# Reading the interface of a minibinder for muconolactone delta-isomerase

The starting design is an 80-residue, three-helix minibinder modelled against muconolactone delta-isomerase from Pustulibacterium marinum.

Target sequence: MVIELQHLLWLINYNLNKTMKNVIVDIVAHATQIPNFEELLPLENQVVSNWKKEGLLEQLYLKHDTTGVFLVFSDLKQSKVEELIKTLPLYQFFEKIEINTVEKQF

Starting binder: SMLALLKAILKALQREYEKHKDGKYKDIAKDAKVLIKIAKAYIKAAKENPGEEESDEQLAAYRDMMRKSKKLLKKVIAAN

Co-folded model of the target and the binder:
């Protein structure tokens, strides 16, 4: 019977899920202006998928107006996020990259 | 603070490990020992960090604790 361990693990997850910070990246890019976009996109998706598996990336949003994406990283240093962004196959085609550390309210 | 929280978590996990390490739930206790190692890694990294902000090592340990404690919780729920 491990009921006390179960309660402890729940408390651990509850208290740690109150992470205070995320790093949000706003990327401007236009797919129609990117040479070989169809060849590069699967490689881009592989990198993003690996970040999700490693717990580095929490969410990806496509902008509804199709002008880019928002990436929501875990609580990482901005210099680390800059390093990760530079490994993306499409990096050279990004027109604007804005990085903000934010405090999660809920 | 996160350091104080992880020190408290470490003590509680050590008690649960000792309670179960030689018994019916020894496989679960082995998983709890992994969490103990992660908490110790955070605390060690905190001692080595002279700055005001958490280091990359502290943040990595924190994320690892979140991920693995969630997995163990699911396993324990299934066992109870």
């Amino acid at each position: 019977m491990v009921i006390e361990l179960q309660h402890l693990l729940w408390l651990i997850n509850y208290n740690l899920n109150k992470t205070m910070k995320n790093v949000i990246v706003d990327i401007v890019a236009h797919a129609t202006q990117i040479p070989n976009f169809e060849e590069l996109l699967p490689l881009e998706n592989q990198v993003v998928s690996n970040w999700k598996k490693e717990g580095l990336l929490e969410q990806l949003y496509l902008k509804h107006d199709t002008t880019g994406v928002f990436l929501v990283f875990s609580d990482l240093k901005q210099s680390k996020v800059e390093e990760l962004i530079k490994t993306l196959p499409l990096y050279q085609f990004f027109e604007k990259i804005e990085i903000n550390t934010v405090e999660k309210q809920f | 603070s996160m350091l104080a929280l992880l020190k408290a978590i470490l003590k509680a996990l050590q008690r649960e490990y000792e309670k179960h390490k030689d018994g019916k739930y020894k496989d679960i206790a082995k998983d709890a020992k992994v969490l103990i190692k992660i908490a110790k890694a955070y605390i060690k990294a905190a001692k080595e960090n002279p700055g005001e902000e958490e280091s990359d090592e502290q943040l990595a340990a924190y994320r690892d604790m979140m991920r693995k404690s969630k997995k163990l919780l699911k396993k324990v729920i299934a066992a109870n």

The binder's helices 1 and 3 lie along the target's first helix, covering its hydrophobic Leu8, Leu9, Ile12 and Leu16. At one end, binder Tyr25 and Asn80 meet the target's N-terminus; at the other, binder Leu59 rests on the target loop carrying Asp75 and Leu76.

All structures and outcomes here are computed predictions of the interface, not measurements. Each variant is built on, and compared with, the best design so far.

## Tyr25Asp and Asn80Ile

Q: What happens with Tyr25Asp in a binder loop and Asn80Ile at its C-terminus?

A: The pair is predicted to impair binding, and no reliable pose emerges. Tyr25 hydrogen-bonds to the backbone of target Met1, and Asn80 to target Gln6 and the Val2 backbone. Aspartate lacks the ring's reach and isoleucine's side chain cannot hydrogen-bond, so either could be responsible.

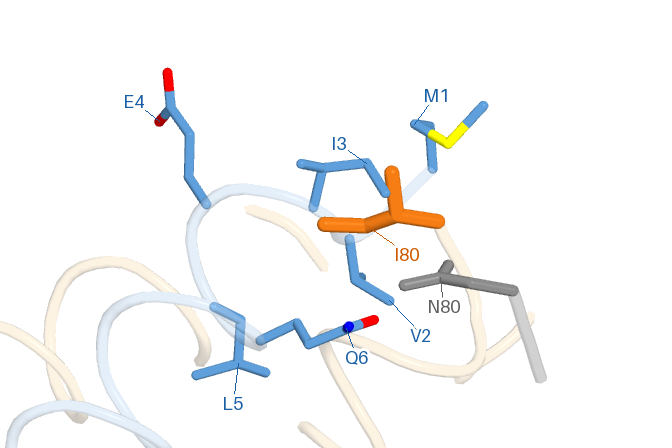
Asn80Ile overlaid on the earlier pose near target Val2, Ile3 and Gln6, with the old side chain gray, the new one orange and target residues blue. These views use one predicted model apiece and draw its polar contacts as dashes; the description keeps to bonds found in a majority of the models.

## Leu35Met and Ser69Ala

Q: How does the binder fare with Leu35Met in helix 2 and Ser69Ala in helix 3?

A: Predicted affinity decreases, and the placement becomes uncertain. Leu35 only grazes target Leu9, whereas Ser69 hydrogen-bonds to target Asn13. Losing that hydroxyl is a plausible cause, though the methionine may contribute.

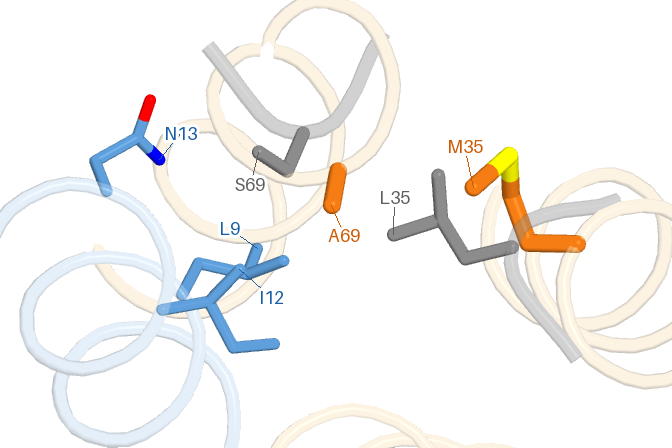
Ser69Ala and Leu35Met overlaid on the earlier pose near target Leu9, Ile12 and Asn13.

## Met66Val and Ser69Leu

Q: What do Met66Val and Ser69Leu do to helix 3?

A: They bring a predicted loss, with no dependable model of the complex. Met66 lies against target Leu16 and Asn17, which the shorter valine may not reach. Leucine, like alanine before it, cannot keep Ser69's hydrogen bond to target Asn13.

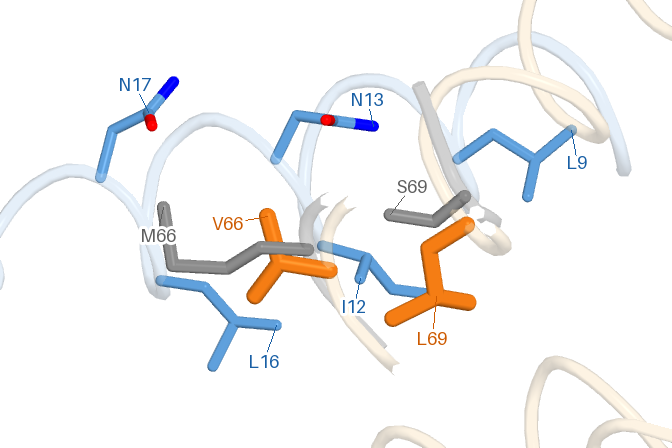
Met66Val and Ser69Leu overlaid on the earlier pose near target Asn13, Leu16 and Asn17.

## Ala12Ile and Leu13Trp

Q: What follows from Ala12Ile and Leu13Trp in helix 1?

A: This variant comes out behind in the prediction and finds no convincing pose. Both original residues touch target Leu8, and Leu13 also meets target Ile12. Two bulkier side chains may crowd a surface that already fits closely.

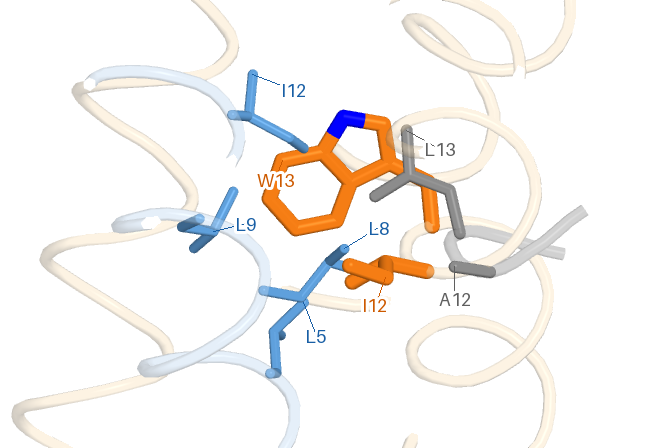
Ala12Ile and Leu13Trp overlaid on the earlier pose near target Leu8 and Ile12.

## Leu72Asp

Q: What is the effect of Leu72Asp in helix 3?

A: It is predicted to impair binding, leaving the pose unresolved. Leu72 sits against target Leu9. Aspartate removes that hydrophobic contact and would place a charge where it is probably costly to bury.

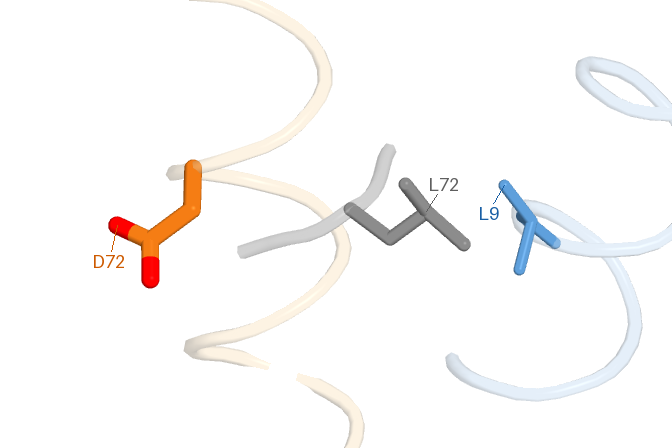
Leu72Asp overlaid on the earlier pose beside target Leu9.

## His20Leu and Lys68Leu

Q: How do His20Leu in helix 1 and Lys68Leu in helix 3 compare?

A: Predicted affinity is essentially unchanged. Leu20 touches target Val2 as histidine does, and position 68 has no lasting target contact with either side chain. The starting design remains the best so far.

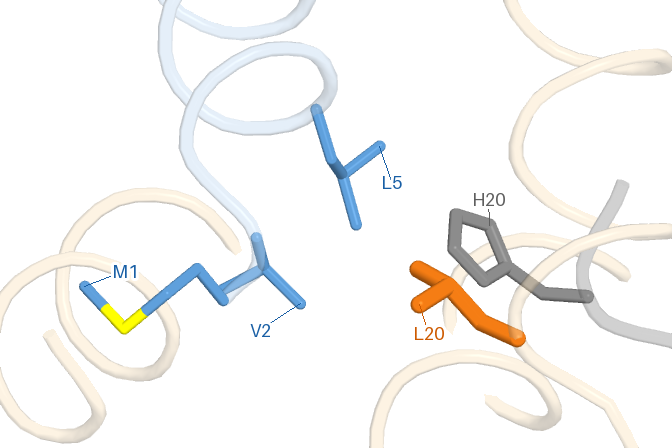
His20Leu near target Met1, Val2 and Leu5.

## Glu16Met and Tyr25Trp

Q: What comes of Glu16Met in helix 1 with Tyr25Trp in the following loop?

A: The result is a predicted loss, without a trustworthy pose. Methionine removes a negative charge close to target Glu4, which ought to help. Tryptophan, however, may fit poorly where Tyr25 meets target Met1 and Val2. Their effects cannot be separated.

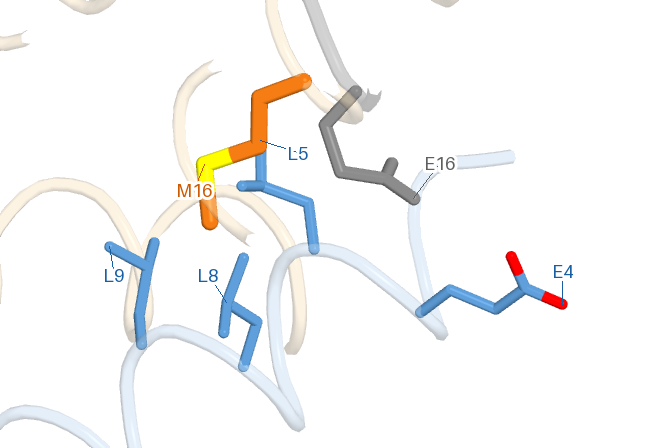
Glu16Met overlaid on the earlier pose near target Glu4, Leu5 and Leu8.

## Met66Arg

Q: What does Met66Arg do in helix 3?

A: It is predicted to improve binding. Arginine keeps methionine's contact with target Leu16, trades target Asn17 for Met20, and forms a salt bridge with target Asp75. Its long stem and charged tip appear to suit this boundary between hydrophobic and acidic surface. Met66Arg is carried forward.

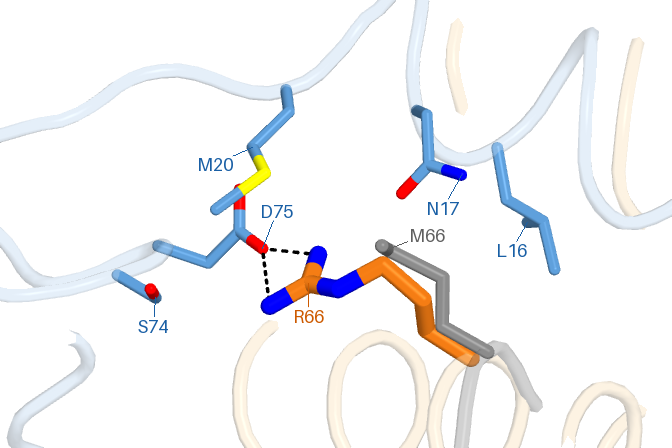
Met66Arg among target Leu16, Asn17, Met20 and Asp75.

## Glu16Leu and Tyr62Lys

Q: What happens when Glu16Leu in helix 1 joins Tyr62Lys in helix 3?

A: Predicted affinity increases. The binder's new Leu16 nestles against target Glu4 and Leu5 without glutamate's like-charge repulsion. Lys62 gives up tyrosine's hydrogen bonds to target Thr19 and the target Leu16 backbone, but keeps the packing and adds another salt bridge to target Asp75. Either replacement could drive the gain, and both are kept.

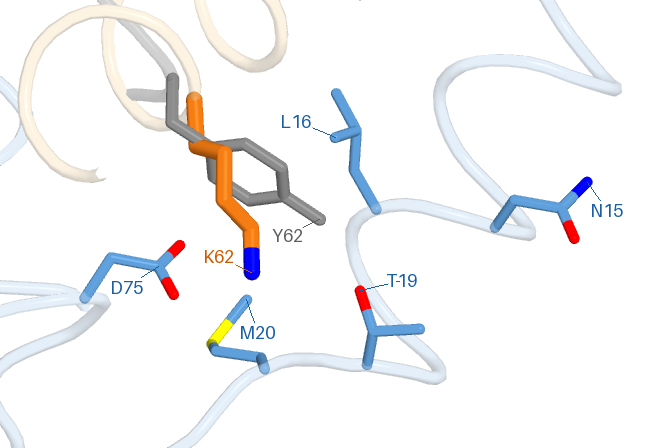
Tyr62Lys near target Leu16, Thr19 and Asp75.

## Arg63Pro

Q: How does Arg63Pro in helix 3 affect the design?

A: It causes a large predicted loss, and the complex can no longer be placed reliably. Arg63 lies against target Leu56, Asp75 and Leu76 and hydrogen-bonds to the Asp75 backbone. Proline cannot reproduce those interactions and probably also distorts the helix.

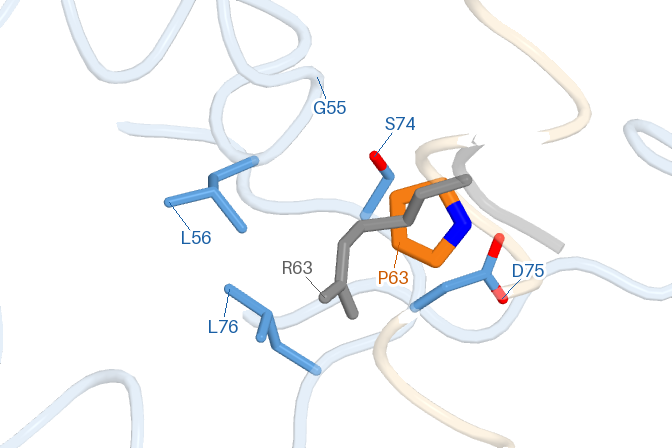
Arg63Pro overlaid on the earlier pose near target Leu56, Asp75 and Leu76.

## Ala29Glu and Lys70Glu

Q: What results from Ala29Glu in helix 2 and Lys70Glu in helix 3?

A: The pair comes out behind in the prediction. Position 29 loses its faint contact with target Met1, while position 70 still just brushes target Asn13. Elsewhere, binder Leu16 leaves target Leu5 and binder Lys62 leaves target Leu16. The slight changes at the replaced positions do not clearly explain the loss.

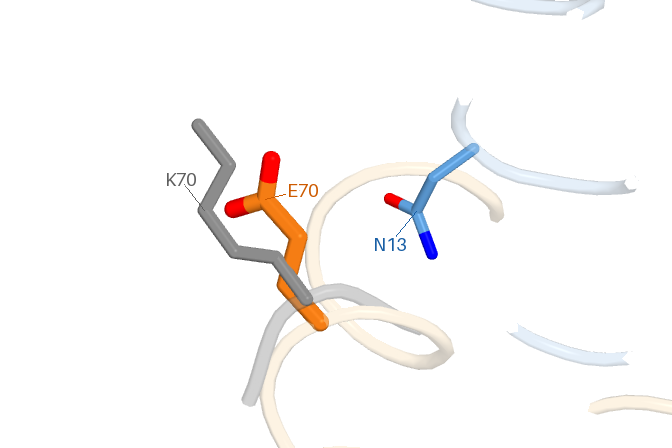
Lys70Glu beside target Asn13.

## His20Leu and Leu73Tyr

Q: What about His20Leu combined with Leu73Tyr in helix 3?

A: Predicted affinity decreases. Leu20 gives up histidine's contact with target Met1 and only skims target Leu5. Leu73 rests on target Gln6 and Leu9, whereas tyrosine hardly reaches Leu9. Both positions pack less well, so either may matter.

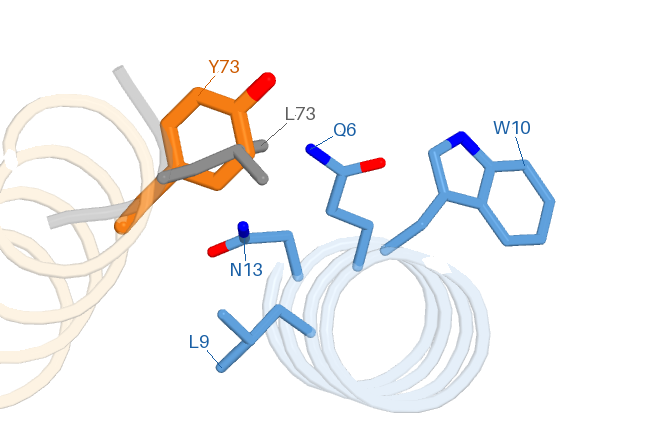
Leu73Tyr near target Gln6, Leu9 and Trp10.

## Tyr25Phe and Arg63Asn

Q: How does the binder respond to Tyr25Phe and Arg63Asn?

A: These replacements are predicted to impair binding. Phe25 preserves the contacts with target Met1 and Val2. Asn63 keeps the hydrogen bond to the target Asp75 backbone but exchanges target Leu56 and Leu76 for Met20, and binder Lys62 loses its salt bridge. Position 63 is the likelier cause, though it is not isolated.

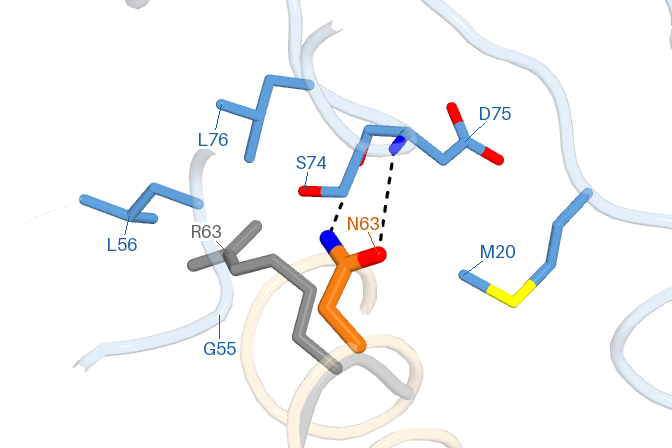
Arg63Asn near target Met20, Leu56, Asp75 and Leu76.

## His20Leu

Q: What does His20Leu do on its own?

A: It gives a large predicted loss. The contact with target Met1 disappears, and binder helix 2 now meets target Leu8, Ile12 and Leu16, suggesting that the binder has shifted. Histidine may help fix its position here. Since the replacement was neutral alongside Lys68Leu in the starting design, its effect seems to depend on context.

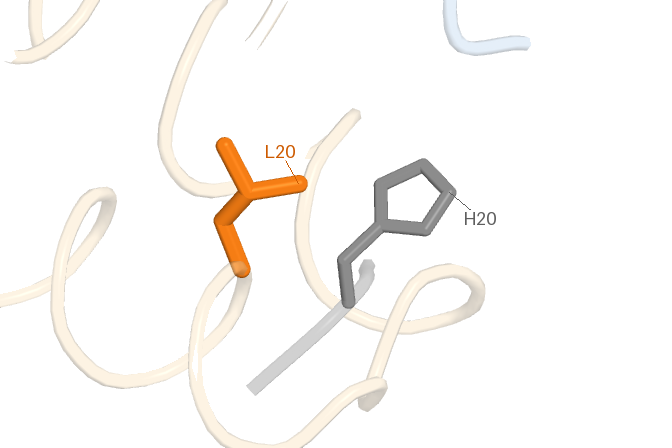
His20Leu with the old binder overlaid on the new pose, and no target residue close enough to draw.

## Ala29Gln and Met65Asp

Q: What follows from Ala29Gln in helix 2 and Met65Asp in helix 3?

A: Predicted affinity decreases sharply, and no credible pose remains. Ala29 is marginal to the interface, but Met65 covers target Leu16. Putting a charge against that hydrophobic side chain is the more plausible problem, although glutamine may share the blame.

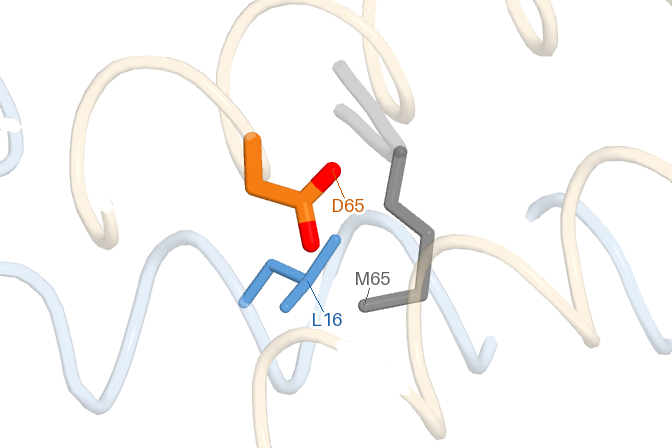
Met65Asp overlaid on the earlier pose beside target Leu16.

## Arg63His and Ile77Val

Q: How do Arg63His and Ile77Val in helix 3 fare?

A: They come out behind in the prediction. Val77 retains isoleucine's contact with target Gln6. His63, like asparagine, keeps the backbone hydrogen bond but misses target Leu56 and Leu76, while binder Arg66 switches its salt bridge from target Asp75 to Glu58. Arginine's reach at position 63 may help organize this whole cluster.

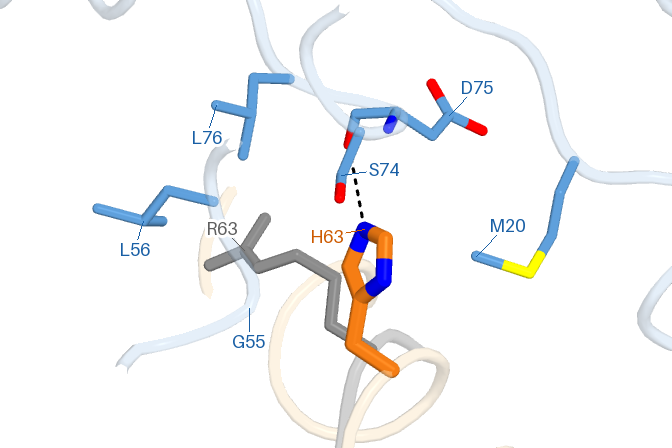
Arg63His near target Met20, Leu56, Ser74, Asp75 and Leu76.

## Leu6Phe and Glu54Leu

Q: What do Leu6Phe in helix 1 and Glu54Leu in the loop before helix 3 do?

A: Together they yield a predicted gain. Phe6 reaches target Leu16, where leucine has no stable target contact. Position 54 only grazes target Lys77 before and after, but sheds a negative charge in the region of target Asp75. Binder Lys19 also regains a salt bridge to target Glu4, and binder Arg66 hydrogen-bonds to target Ser74. Neither replacement can take sole credit, and both are carried forward.

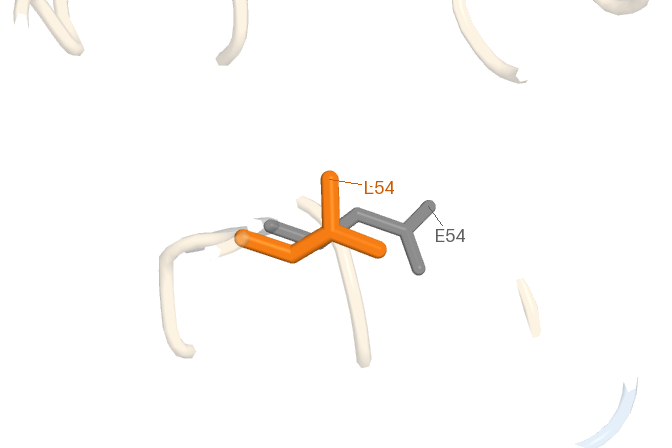
Glu54Leu, with no target residue close enough to draw.

## His20Leu and Arg63Thr

Q: What is the effect of His20Leu with Arg63Thr?

A: The variant falls far behind in the prediction. Leu20 still touches target Met1, but binder Tyr25 and Ile28 let go of it, and binder Lys19 loses its salt bridge. The short Thr63 merely brushes the target and lacks arginine's hydrogen bond to the Asp75 backbone. Both ends of the interface appear to loosen.

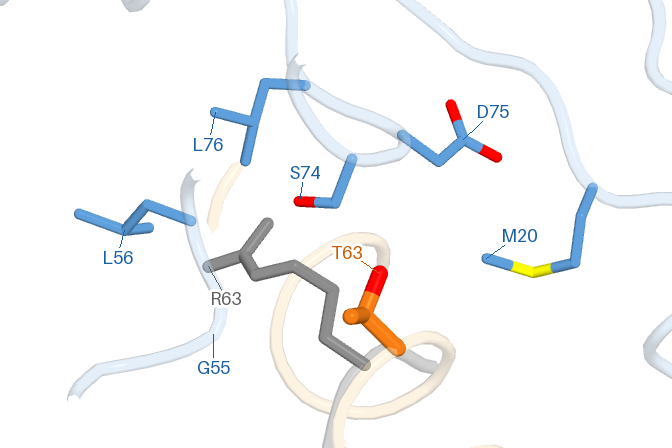
Arg63Thr near target Met20, Gly55, Ser74 and Asp75.

## What this target wants

The best design overall carries Leu6Phe, Glu16Leu, Glu54Leu, Tyr62Lys and Met66Arg. It shows a large predicted gain over the start, with a confidently modelled interface.

Final binder: SMLALFKAILKALQRLYEKHKDGKYKDIAKDAKVLIKIAKAYIKAAKENPGEELSDEQLAAKRDMRRKSKKLLKKVIAAN

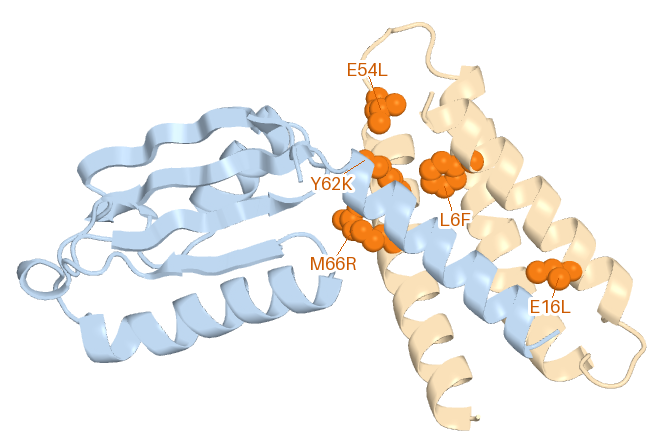
The whole final complex, with the target pale blue, the binder pale orange and side chains that differ from the start as orange spheres.

The predictions favor closely fitted hydrophobic side chains along the target's first helix. Binder Phe6 and Met65 cover target Leu16; binder Ile9, Ala12 and Leu13 cover target Leu8 and Ile12; and binder Leu72 and Leu73 cover target Leu9. A small polar residue, binder Ser69, answers target Asn13.

Around target Asp75, they favor long, positively charged side chains at binder positions 62, 63 and 66, with Arg66 the one gain shown in isolation. At the target's N-terminus, the favored design keeps His20 and Tyr25 against target Met1 and offers target Glu4 an uncharged residue at position 16 and a lysine at 19.

The predictions argue against aspartate on the hydrophobic face, proline or shorter side chains at position 63, and leucine at 20 in the improved binder. They also caution against extra bulk at 12, 13 and 73 and against losing the hydroxyl at 69, though those lessons rest on paired replacements.